# Design review: an antibody Fv against a plant leucine-rich repeat protein

The target was a leucine-rich repeat-containing N-terminal plant-type domain-containing protein from Pentapetalae, possibly a single domain of it.

Target sequence: MNLTGTIPPHLGNLSFLVRLEFGNNSFHGTLPQELSRLRRLTRVSFANNIFVGTIPSWFGSLSKLQRMRLNGNQFSGSIPTAIFNLSALQGIDLSQGRS

Starting Fv: VH: DVQLQESGPSLVKPSQTLSLTCSVTGDSITRGHWSWIRKFPGNRLEYMGFVKNDDRAIYNPSLKSRISITRDTSKNQYYLDLNSVTTEDTATYYCANINLGYWGQGTLVTVSA VL: DIVLTQSPATLSVTPGNSVSLSCRASQSVDDYLHWYQQKSHESPRLLIKYASSLESGIPSRFSGSGSGTDFTLSINSVETEDFGMYFCQQNEKLPSTFGGGTKLEIK

Predicted starting complex, target first:
């Protein structure tokens, strides 16, 4: 199923989440800051959607994050330095442009 | 345009330290993970390790006692030191950012008496 | 370490025909499996990320499929520029590892 719409902010209330997998859909808009509440996240993928805006600096509060995929979207602007200071990070893909 | 270029000696004697430099232009090495990969004769590739943005490195355990990957952000360069080399370390050495698909041209290092 | 076994070791093909290259992982790597091409005297060139995502600038005759342990790179209508070595790489578990490669050569 190819999902459309925006990421619901109330997803940030699911504090037990370890992984978010929203890749390969048609989601649009910006990533809600409420996701910064998900402090147990180790993996996130928003790859291959049509998200816009800047990459949020609040990703830097996800201190357990090991894998992060934002590739294949329409994000713009500079990558926040807070993301590169995440000490648990083992893999990161922020490249733009969809095949 | 991001470019990576390896530099260093092409001949190293056994028991010495192999030291290489990767010079990066077009992007900052403070962004992402920056790797060393080598290709042995016979086309076998080995991922040696990478340096993180907090200056920590993660190494292939097969090399852990002999390898060091460091960086100098002021020069936008990162480095490979491989200690106590033998002829089995003869290979083409690449610096790379594999998530972005960027590779240097490679430099052949021969370990020979 | 996760072992990646590529087969066949050598594949001879006449230009215009299609081929499939196999990569089998010793344990699941989810979709963290990437494909590279390396021609003589060149650096590796990333073709496909995450099993099936075609990189920008790579011809559409290349495609990838699979997940878990069994992965395939397909080349429809091989062109003369496609001959060379092909490697798979997993980046699910550290250390990252490469397959032994498949040599694609003219028949």
């Amino acid at each position: 199923m190819n999902l459309t719409g925006t990421i619901p902010p109330h997803l940030g209330n699911l504090s037990f989440l370890v992984r978010l997998e929203f890749g390969n859909n048609s989601f649009h808009g910006t990533l809600p800051q409420e996701l910064s509440r998900l402090r147990r996240l180790t993996r996130v993928s928003f790859a291959n959607n049509i998200f816009v805006g800047t990459i949020p600096s609040w990703f830097g509060s996800l201190s357990k994050l090991q894998r992060m995929r934002l590739n294949g979207n329409q994000f713009s602007g500079s990558i926040p330095t807070a993301i590169f200071n995440l000490s648990a990070l083992q893999g990161i893909d922020l490249s733009q442009g969809r095949s | 345009d991001v470019q990576l270029q390896e530099s260093g000696p092409s001949l190293v004697k056994p028991s010495q330290t192999l030291s290489l430099t990767c010079s990066v232009t077009g992007d900052s090495i403070t962004r992402g993970h920056w790797s060393w990969i080598r290709k042995f004769p016979g086309n076998r590739l080995e991922y040696m390790g990478f340096v993180k943005n907090d200056d920590r490195a993660i190494y292939n355990p097969s090399l852990k006692s002999r390898i060091s990957i460091t960086r100098d952000t002021s020069k936008n360069q990162y480095y490979l030191d491989l200690n106590s080399v033998t002829t089995e370390d003869t290979a083409t050495y690449y610096c790379a950012n594999i998530n972005l698909g960027y590779w240097g041209q490679g430099t052949l290092v021969t370990v020979s008496a | 370490d996760i072992v990646l076994t590529q087969s066949p070791a050598t594949l001879s093909v006449t230009p215009g025909n299609s081929v499939s290259l196999s990569c089998r992982a010793s344990q699941s790597v989810d979709d963290y499996l990437h494909w590279y091409q390396q021609k003589s005297h060149e650096s590796p060139r990333l073709l496909i990320k995450y099993a099936s995502s075609l990189e920008s600038g790579i011809p559409s005759r290349f495609s990838g499929s699979g997940s878990g342990t069994d992965f395939t790179l397909s080349i429809n209508s091989v062109e003369t520029e496609d001959f060379g070595m092909y490697f798979c790489q997993q980046n699910e578990k550290l250390p990252s590892t490469f397959g032994g490669g498949t040599k694609l050569e003219i028949k």

The site ran from helical Phe84 and Asn85 through a loop at Leu86 to Gln90, and onto strands bearing Ile92, Asp93, Arg43, Arg67 and Arg69. At the start, the heavy chain met the target between Phe84 and Ser95. Light-chain Asp31, Lys49 and Glu92 formed salt bridges with target Arg69, Asp93 and Arg43, respectively.

All structures and binding outcomes here were predicted by computer, not measured. Numbering is sequential along each chain and follows no antibody scheme. Each variant was made from, and compared with, the best design so far, called the incumbent.

## 1. Heavy-chain Gly32→Gln

Gly32, in CDR-H1, lay in glancing contact with target Ile92. Following its replacement by glutamine, the Fv was predicted to bind more weakly, and glycine stayed. The new residue could not be placed reliably, so a lack of room for its side chain was only a guess at the cause.

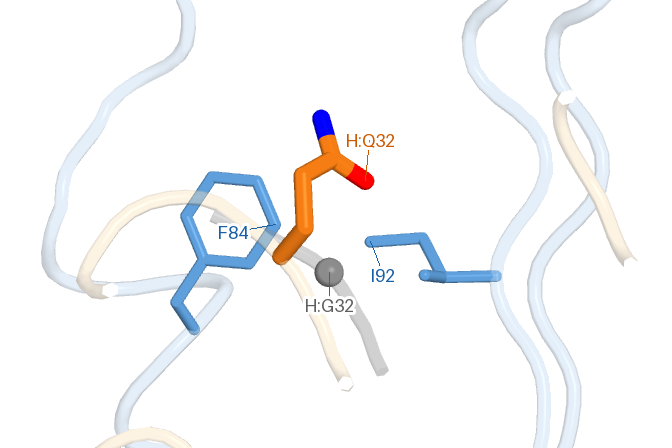
Heavy-chain Gly32→Gln, with the old residue in gray, the new one in orange, and target Phe84 and Ile92 in blue. Each close-up shows one of several predicted models, with close polar atoms joined by dashes; the description keeps to bonds found in a majority of the models.

## 2. Heavy-chain Asp54→Lys

Lysine reversed the charge of a CDR-H2 aspartate that grazed target Ser87. Per the model, this probably boosted affinity, and the variant became the incumbent. Lys54 packed against target Asn85. Nearby, heavy-chain Asn53 gained packing and a hydrogen bond with Asn85, and heavy-chain Lys52 bonded to the backbone of target Leu86. The longer side chain may have helped the whole loop settle against the target.

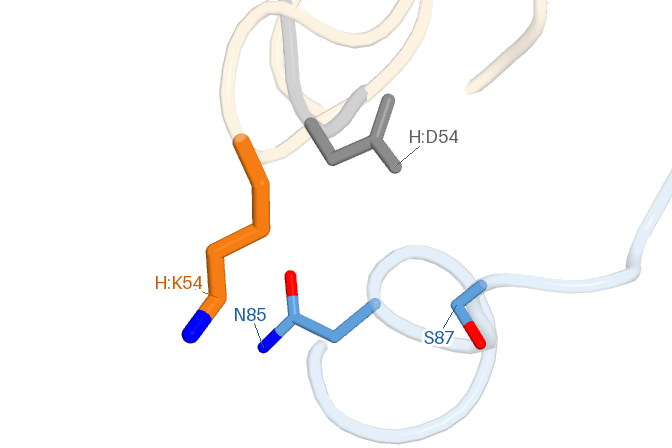
Heavy-chain Asp54→Lys with target Asn85 and Ser87.

## 3. Heavy-chain Leu100→Lys

Leu100, in CDR-H3, brushed target Ser95 and Arg98. Lysine here was flagged for a possible large loss of affinity and was dropped. No dependable pose emerged, though a positive charge near Arg98 could plausibly have been repelled.

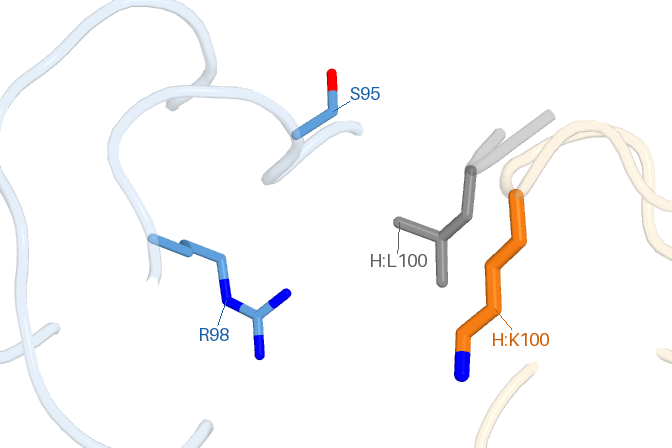
Heavy-chain Leu100→Lys with target Ser95 and Arg98.

## 4. Heavy-chain His33→Phe

His33, in CDR-H1, rested against target Leu89, Gln90 and Ile92. The phenylalanine variant was predicted to bind about as well as the incumbent, which stood. The new ring kept those contacts and reached Gly91, but heavy-chain Asn53 lost its packing against target Asn85, and heavy-chain Asn99 lost its hydrogen bond to the Ile92 backbone. Gains and losses may have cancelled.

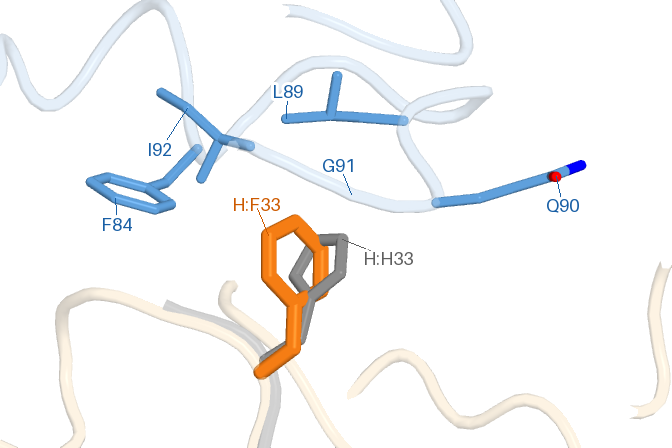
Heavy-chain His33→Phe with target Phe84, Leu89, Gln90, Gly91 and Ile92.

## 5. Light-chain Tyr50→Pro

Tyr50, in CDR-L2, lay against target Arg69 and Asp93 and hydrogen-bonded to the latter. The proline variant's modelled grip was far looser, so tyrosine stayed. The pose was uncertain. Proline has neither an aromatic face for the arginine nor a hydroxyl for the aspartate, and it may also have distorted the loop.

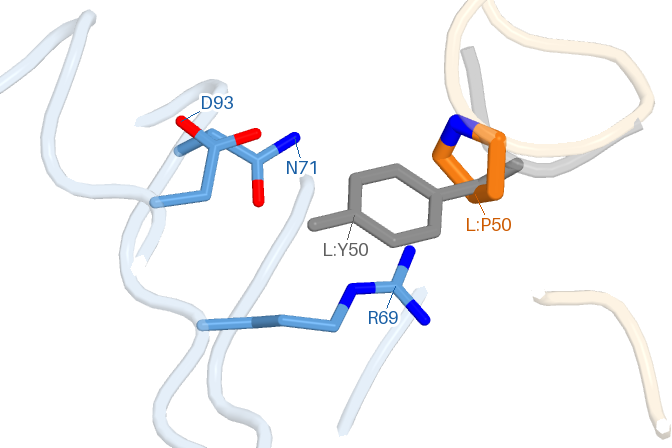
Light-chain Tyr50→Pro, laid onto the earlier design's pose, with target Arg69, Asn71 and Asp93.

## 6. Heavy-chain Phe50→Ser

Phe50, in CDR-H2, packed against target Gln90. Computed affinity with serine turned out lower, and the variant was set aside. Ser50 made no lasting target contact. Heavy-chain His33 also left target Ile92, while heavy-chain Lys52 and Arg56 lost hydrogen bonds to the backbones of target Leu86 and Asn85. Serine was probably too small to reach Gln90 or support its neighbours.

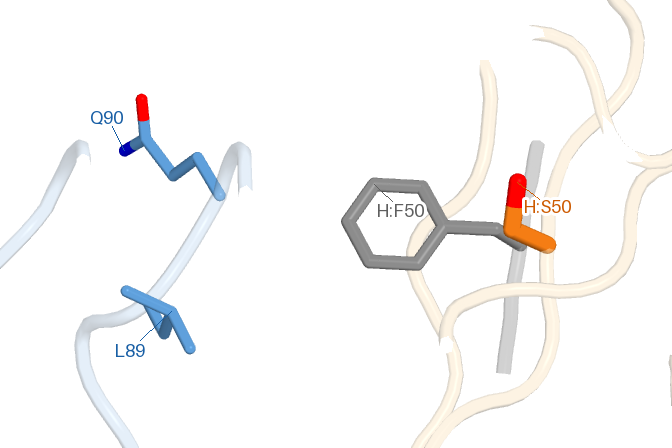
Heavy-chain Phe50→Ser with target Leu89 and Gln90.

## 7. Heavy-chain Leu100→Met

Methionine took the place of the CDR-H3 leucine that skimmed target Ser95 and Arg98. Following this replacement, the Fv was expected to bind about as strongly as before, and leucine was retained. Met100 packed against Ser95 without evident benefit. Set beside the lysine result, this suggested that the position tolerated a long, flexible side chain but not a positive charge.

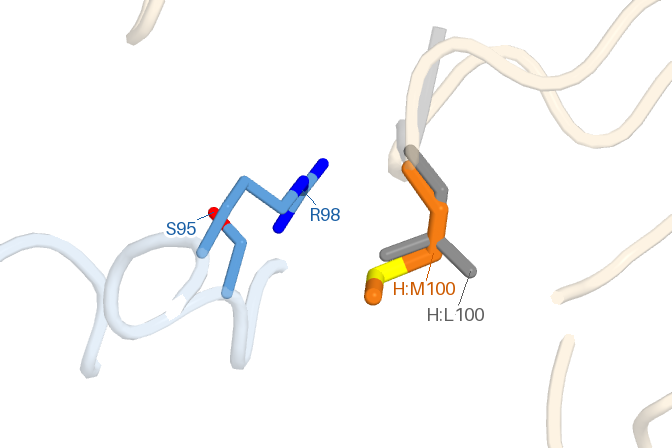
Heavy-chain Leu100→Met with target Ser95 and Arg98.

## 8. Heavy-chain Gly101→Glu

Gly101, in CDR-H3, had no persistent contact with the target. Per the model, glutamate probably raised affinity, and it was carried forward alongside Lys54. The contacts did not explain the gain. Glu101 sat near the like charge of target Asp93, heavy-chain His33 lost its packing against target Gln90, and heavy-chain Lys52 lost its bond to the Leu86 backbone. Replacing a flexible glycine might have steadied the loop.

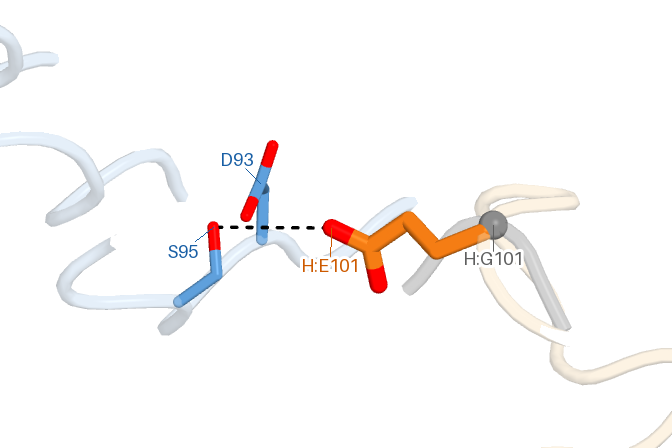
Heavy-chain Gly101→Glu with target Asp93 and Ser95.

## 9. Heavy-chain Lys54→Asp

This replacement restored the starting aspartate where the incumbent's lysine now only grazed target Asn85. The model flagged a possible affinity loss, and lysine stayed. Asp54 brushed target Ser87, and light-chain Tyr32 gained packing against target Arg67. However, heavy-chain Phe50, Lys52 and Arg56 lost contacts with target Gln90, Leu89 and Ser87, respectively. As in variant 2, position 54 seemed to act through the rest of CDR-H2.

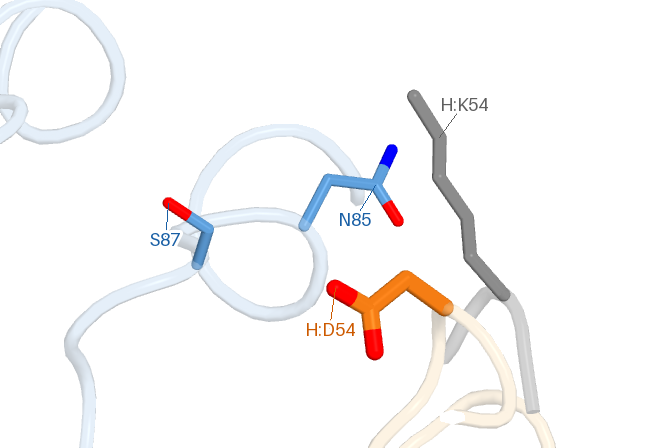
Heavy-chain Lys54→Asp with target Asn85 and Ser87.

## 10. Light-chain Asp31→Trp

Asp31, in CDR-L1, formed a salt bridge with target Arg69. The tryptophan variant was predicted to bind far less avidly than the incumbent and was discarded. Its placement was unresolved, but tryptophan cannot supply the negative charge, and its bulk may have been hard to accommodate.

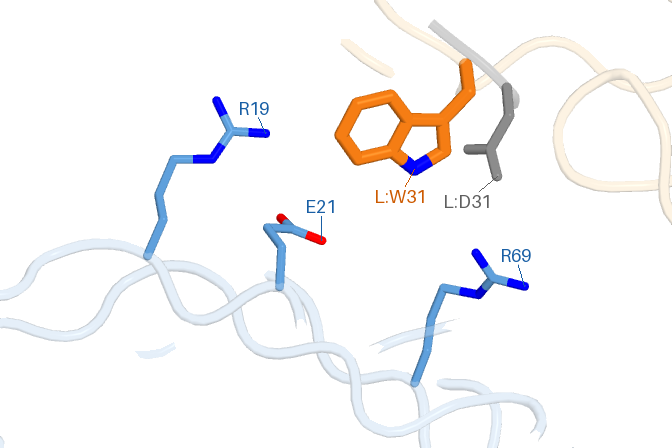
Light-chain Asp31→Trp with target Arg19, Glu21 and Arg69.

## 11. Heavy-chain Phe50→Gln

Glutamine replaced the CDR-H2 ring that leaned on target Gln90. The variant's modelled grip was neither clearly tighter nor looser, so phenylalanine remained. Gln50 made only light contact with target Leu89 and Gln90. Side-chain size may have mattered more than aromaticity here, although serine had been tested in a different incumbent.

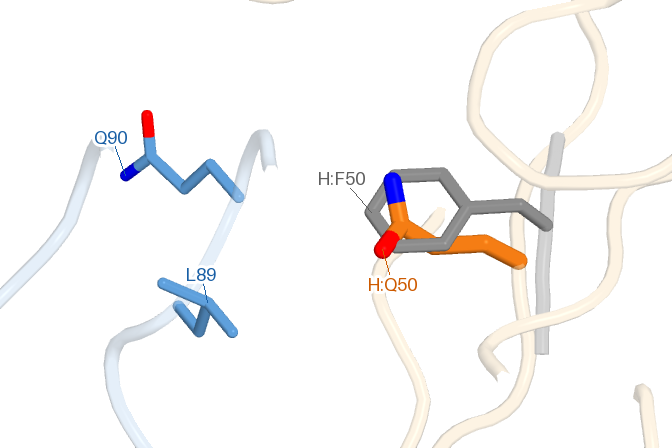
Heavy-chain Phe50→Gln with target Leu89 and Gln90.

## 12. Light-chain Lys49→Tyr

Lys49, a framework residue, made a salt bridge with target Asp93 and a hydrogen bond to Ser95. Predicted affinity with tyrosine came out much lower, and lysine was kept. Tyr49 instead packed against and hydrogen-bonded to target Gln96, while heavy-chain His33 gained contact with target Phe84. These additions apparently could not make up for the charge pair. Losing the lysine may also have left repulsion between Asp93 and heavy-chain Glu101 uncompensated.

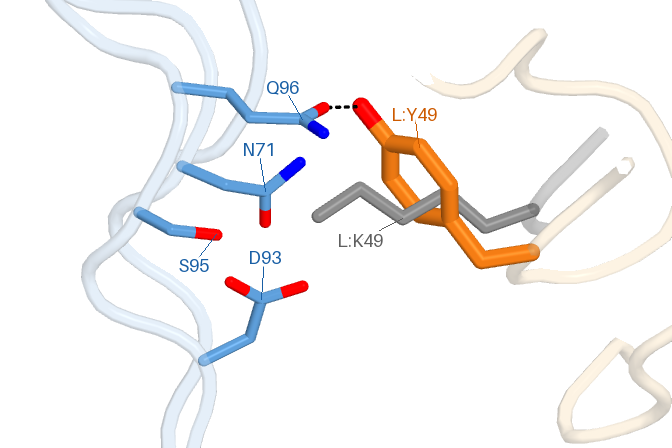
Light-chain Lys49→Tyr with target Asn71, Asp93, Ser95 and Gln96.

## 13. Heavy-chain Lys52→Phe

Lys52, in CDR-H2, hydrogen-bonded to the backbones of target Ser87 and Leu89. With phenylalanine there, the Fv was predicted to bind far more weakly, and the incumbent stood. The model gave no trustworthy pose. A lysine amine can donate hydrogen bonds to a loop's carbonyl oxygens, and a phenyl ring's inability to do so was a likely cause.

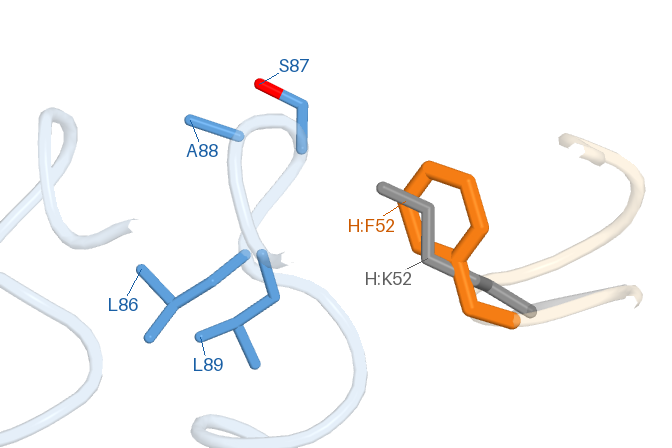
Heavy-chain Lys52→Phe, laid onto the earlier design's pose, with target Leu86, Ser87, Ala88 and Leu89.

## 14. Light-chain Ser56→Glu

Ser56, in CDR-L2, made no sustained target contact. Per the model, glutamate probably left affinity about where it was, and it was not adopted. Glu56 found no steady partner either, so its charge presumably faced solvent.

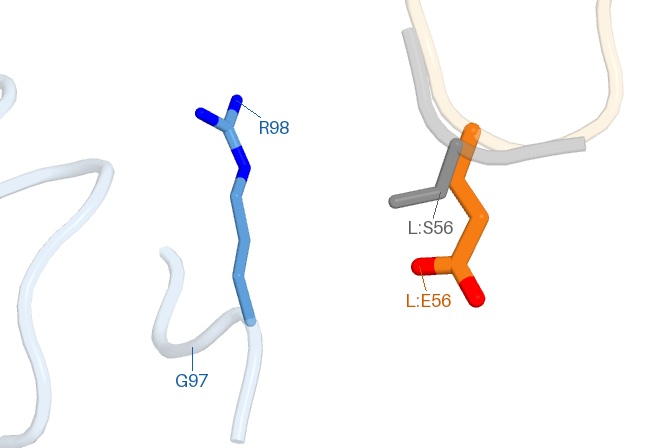
Light-chain Ser56→Glu with target Gly97 and Arg98.

## 15. Heavy-chain His33→Phe

The replacement from variant 4 recurred in an incumbent carrying heavy-chain Glu101, where His33 packed only against target Leu89. It was flagged for a possible affinity gain, and the variant became the incumbent. Phe33 lay against target Phe84, Leu89 and Ile92. Heavy-chain Ile58 also gained packing against target Gln90, as did light-chain Tyr32 against target Arg67.

The nonpolar ring probably suited this hydrophobic cluster better than histidine did. Only Gly101→Glu separated the two backgrounds, so the benefit appeared to depend on that replacement.

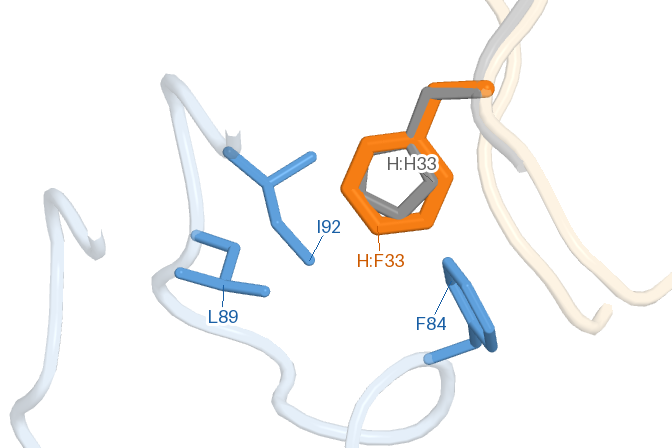
Heavy-chain His33→Phe with target Phe84, Leu89 and Ile92.

## 16. Light-chain Ser53→Lys

Ser53, in CDR-L2, just reached target Asn48. The lysine variant was expected to bind about as well as the incumbent and was not kept. Lys53 made the same faint contact, suggesting that its extra length and charge found nothing to engage.

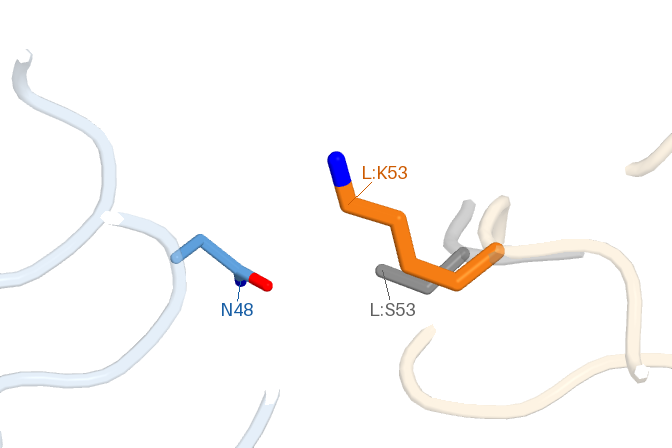
Light-chain Ser53→Lys with target Asn48.

## 17. Heavy-chain Asp27→Asn

Asp27, in CDR-H1, had no stable partner on the target. The asparagine variant's computed grip was essentially unchanged, and aspartate stayed. Asn27 was equally unengaged, so charge here seemed to matter little.

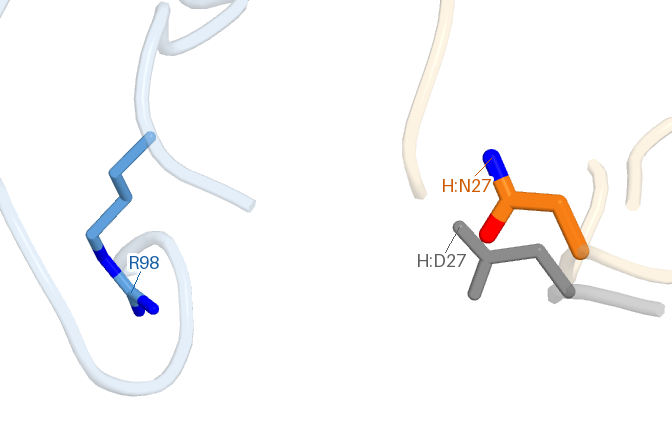
Heavy-chain Asp27→Asn with target Arg98.

## 18. Light-chain Asp31→Pro

Proline replaced the CDR-L1 aspartate that paired with target Arg69. Predicted affinity turned out lower, and aspartate was retained. Pro31 merely brushed the arginine. Both proline and tryptophan removed the salt bridge, the likely shared cause, while tryptophan's bulk may have accounted for its larger penalty.

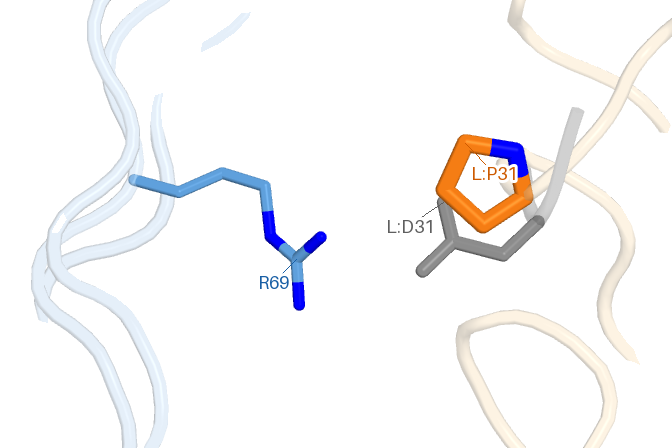
Light-chain Asp31→Pro with target Arg69.

## The best design

Variant 15 ranked best, carrying heavy-chain His33→Phe/Asp54→Lys/Gly101→Glu with an unchanged light chain. It was predicted to bind far more strongly than the starting Fv, and its interface was modelled with confidence.

Final Fv: VH: DVQLQESGPSLVKPSQTLSLTCSVTGDSITRGFWSWIRKFPGNRLEYMGFVKNKDRAIYNPSLKSRISITRDTSKNQYYLDLNSVTTEDTATYYCANINLEYWGQGTLVTVSA VL: DIVLTQSPATLSVTPGNSVSLSCRASQSVDDYLHWYQQKSHESPRLLIKYASSLESGIPSRFSGSGSGTDFTLSINSVETEDFGMYFCQQNEKLPSTFGGGTKLEIK

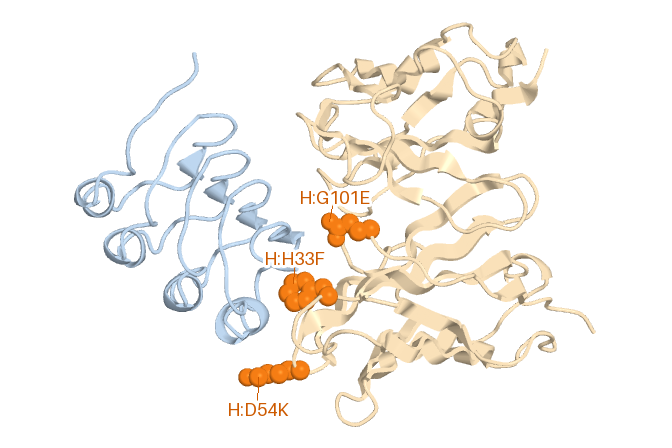
The final complex, with the target in pale blue, the Fv in pale orange, and side chains that differ from the start as orange spheres.

## What this target wants from a binder

Across the target's charged strands, the predictions favored complementary light-chain residues: an acid at 31 for Arg69, lysine at 49 for Asp93, and tyrosine at 50 spanning both. Light-chain Glu92 also paired with target Arg43, although it was never varied.

On the heavy chain, they favored phenylalanine at 33 against target Phe84, Leu89 and Ile92, and a hydrogen-bond donor such as lysine at 52 for the target's loop backbone. Lysine outranked aspartate at 54. Position 50 accepted phenylalanine or glutamine, and 100 accepted leucine or methionine. Glutamate at 101 was favored for unclear reasons, and Phe33 helped only in its presence, so a neutral replacement can merit another test once the background changes.

The predictions weighed against removing the light-chain salt bridges at 31 and 49, even for large aromatic residues, and against proline at light-chain 31 or 50. On the heavy chain, they disfavored glutamine at 32, serine at 50, phenylalanine at 52 and lysine at 100. Charge changes at the periphery, at heavy-chain 27 and light-chain 53 and 56, made little predicted difference.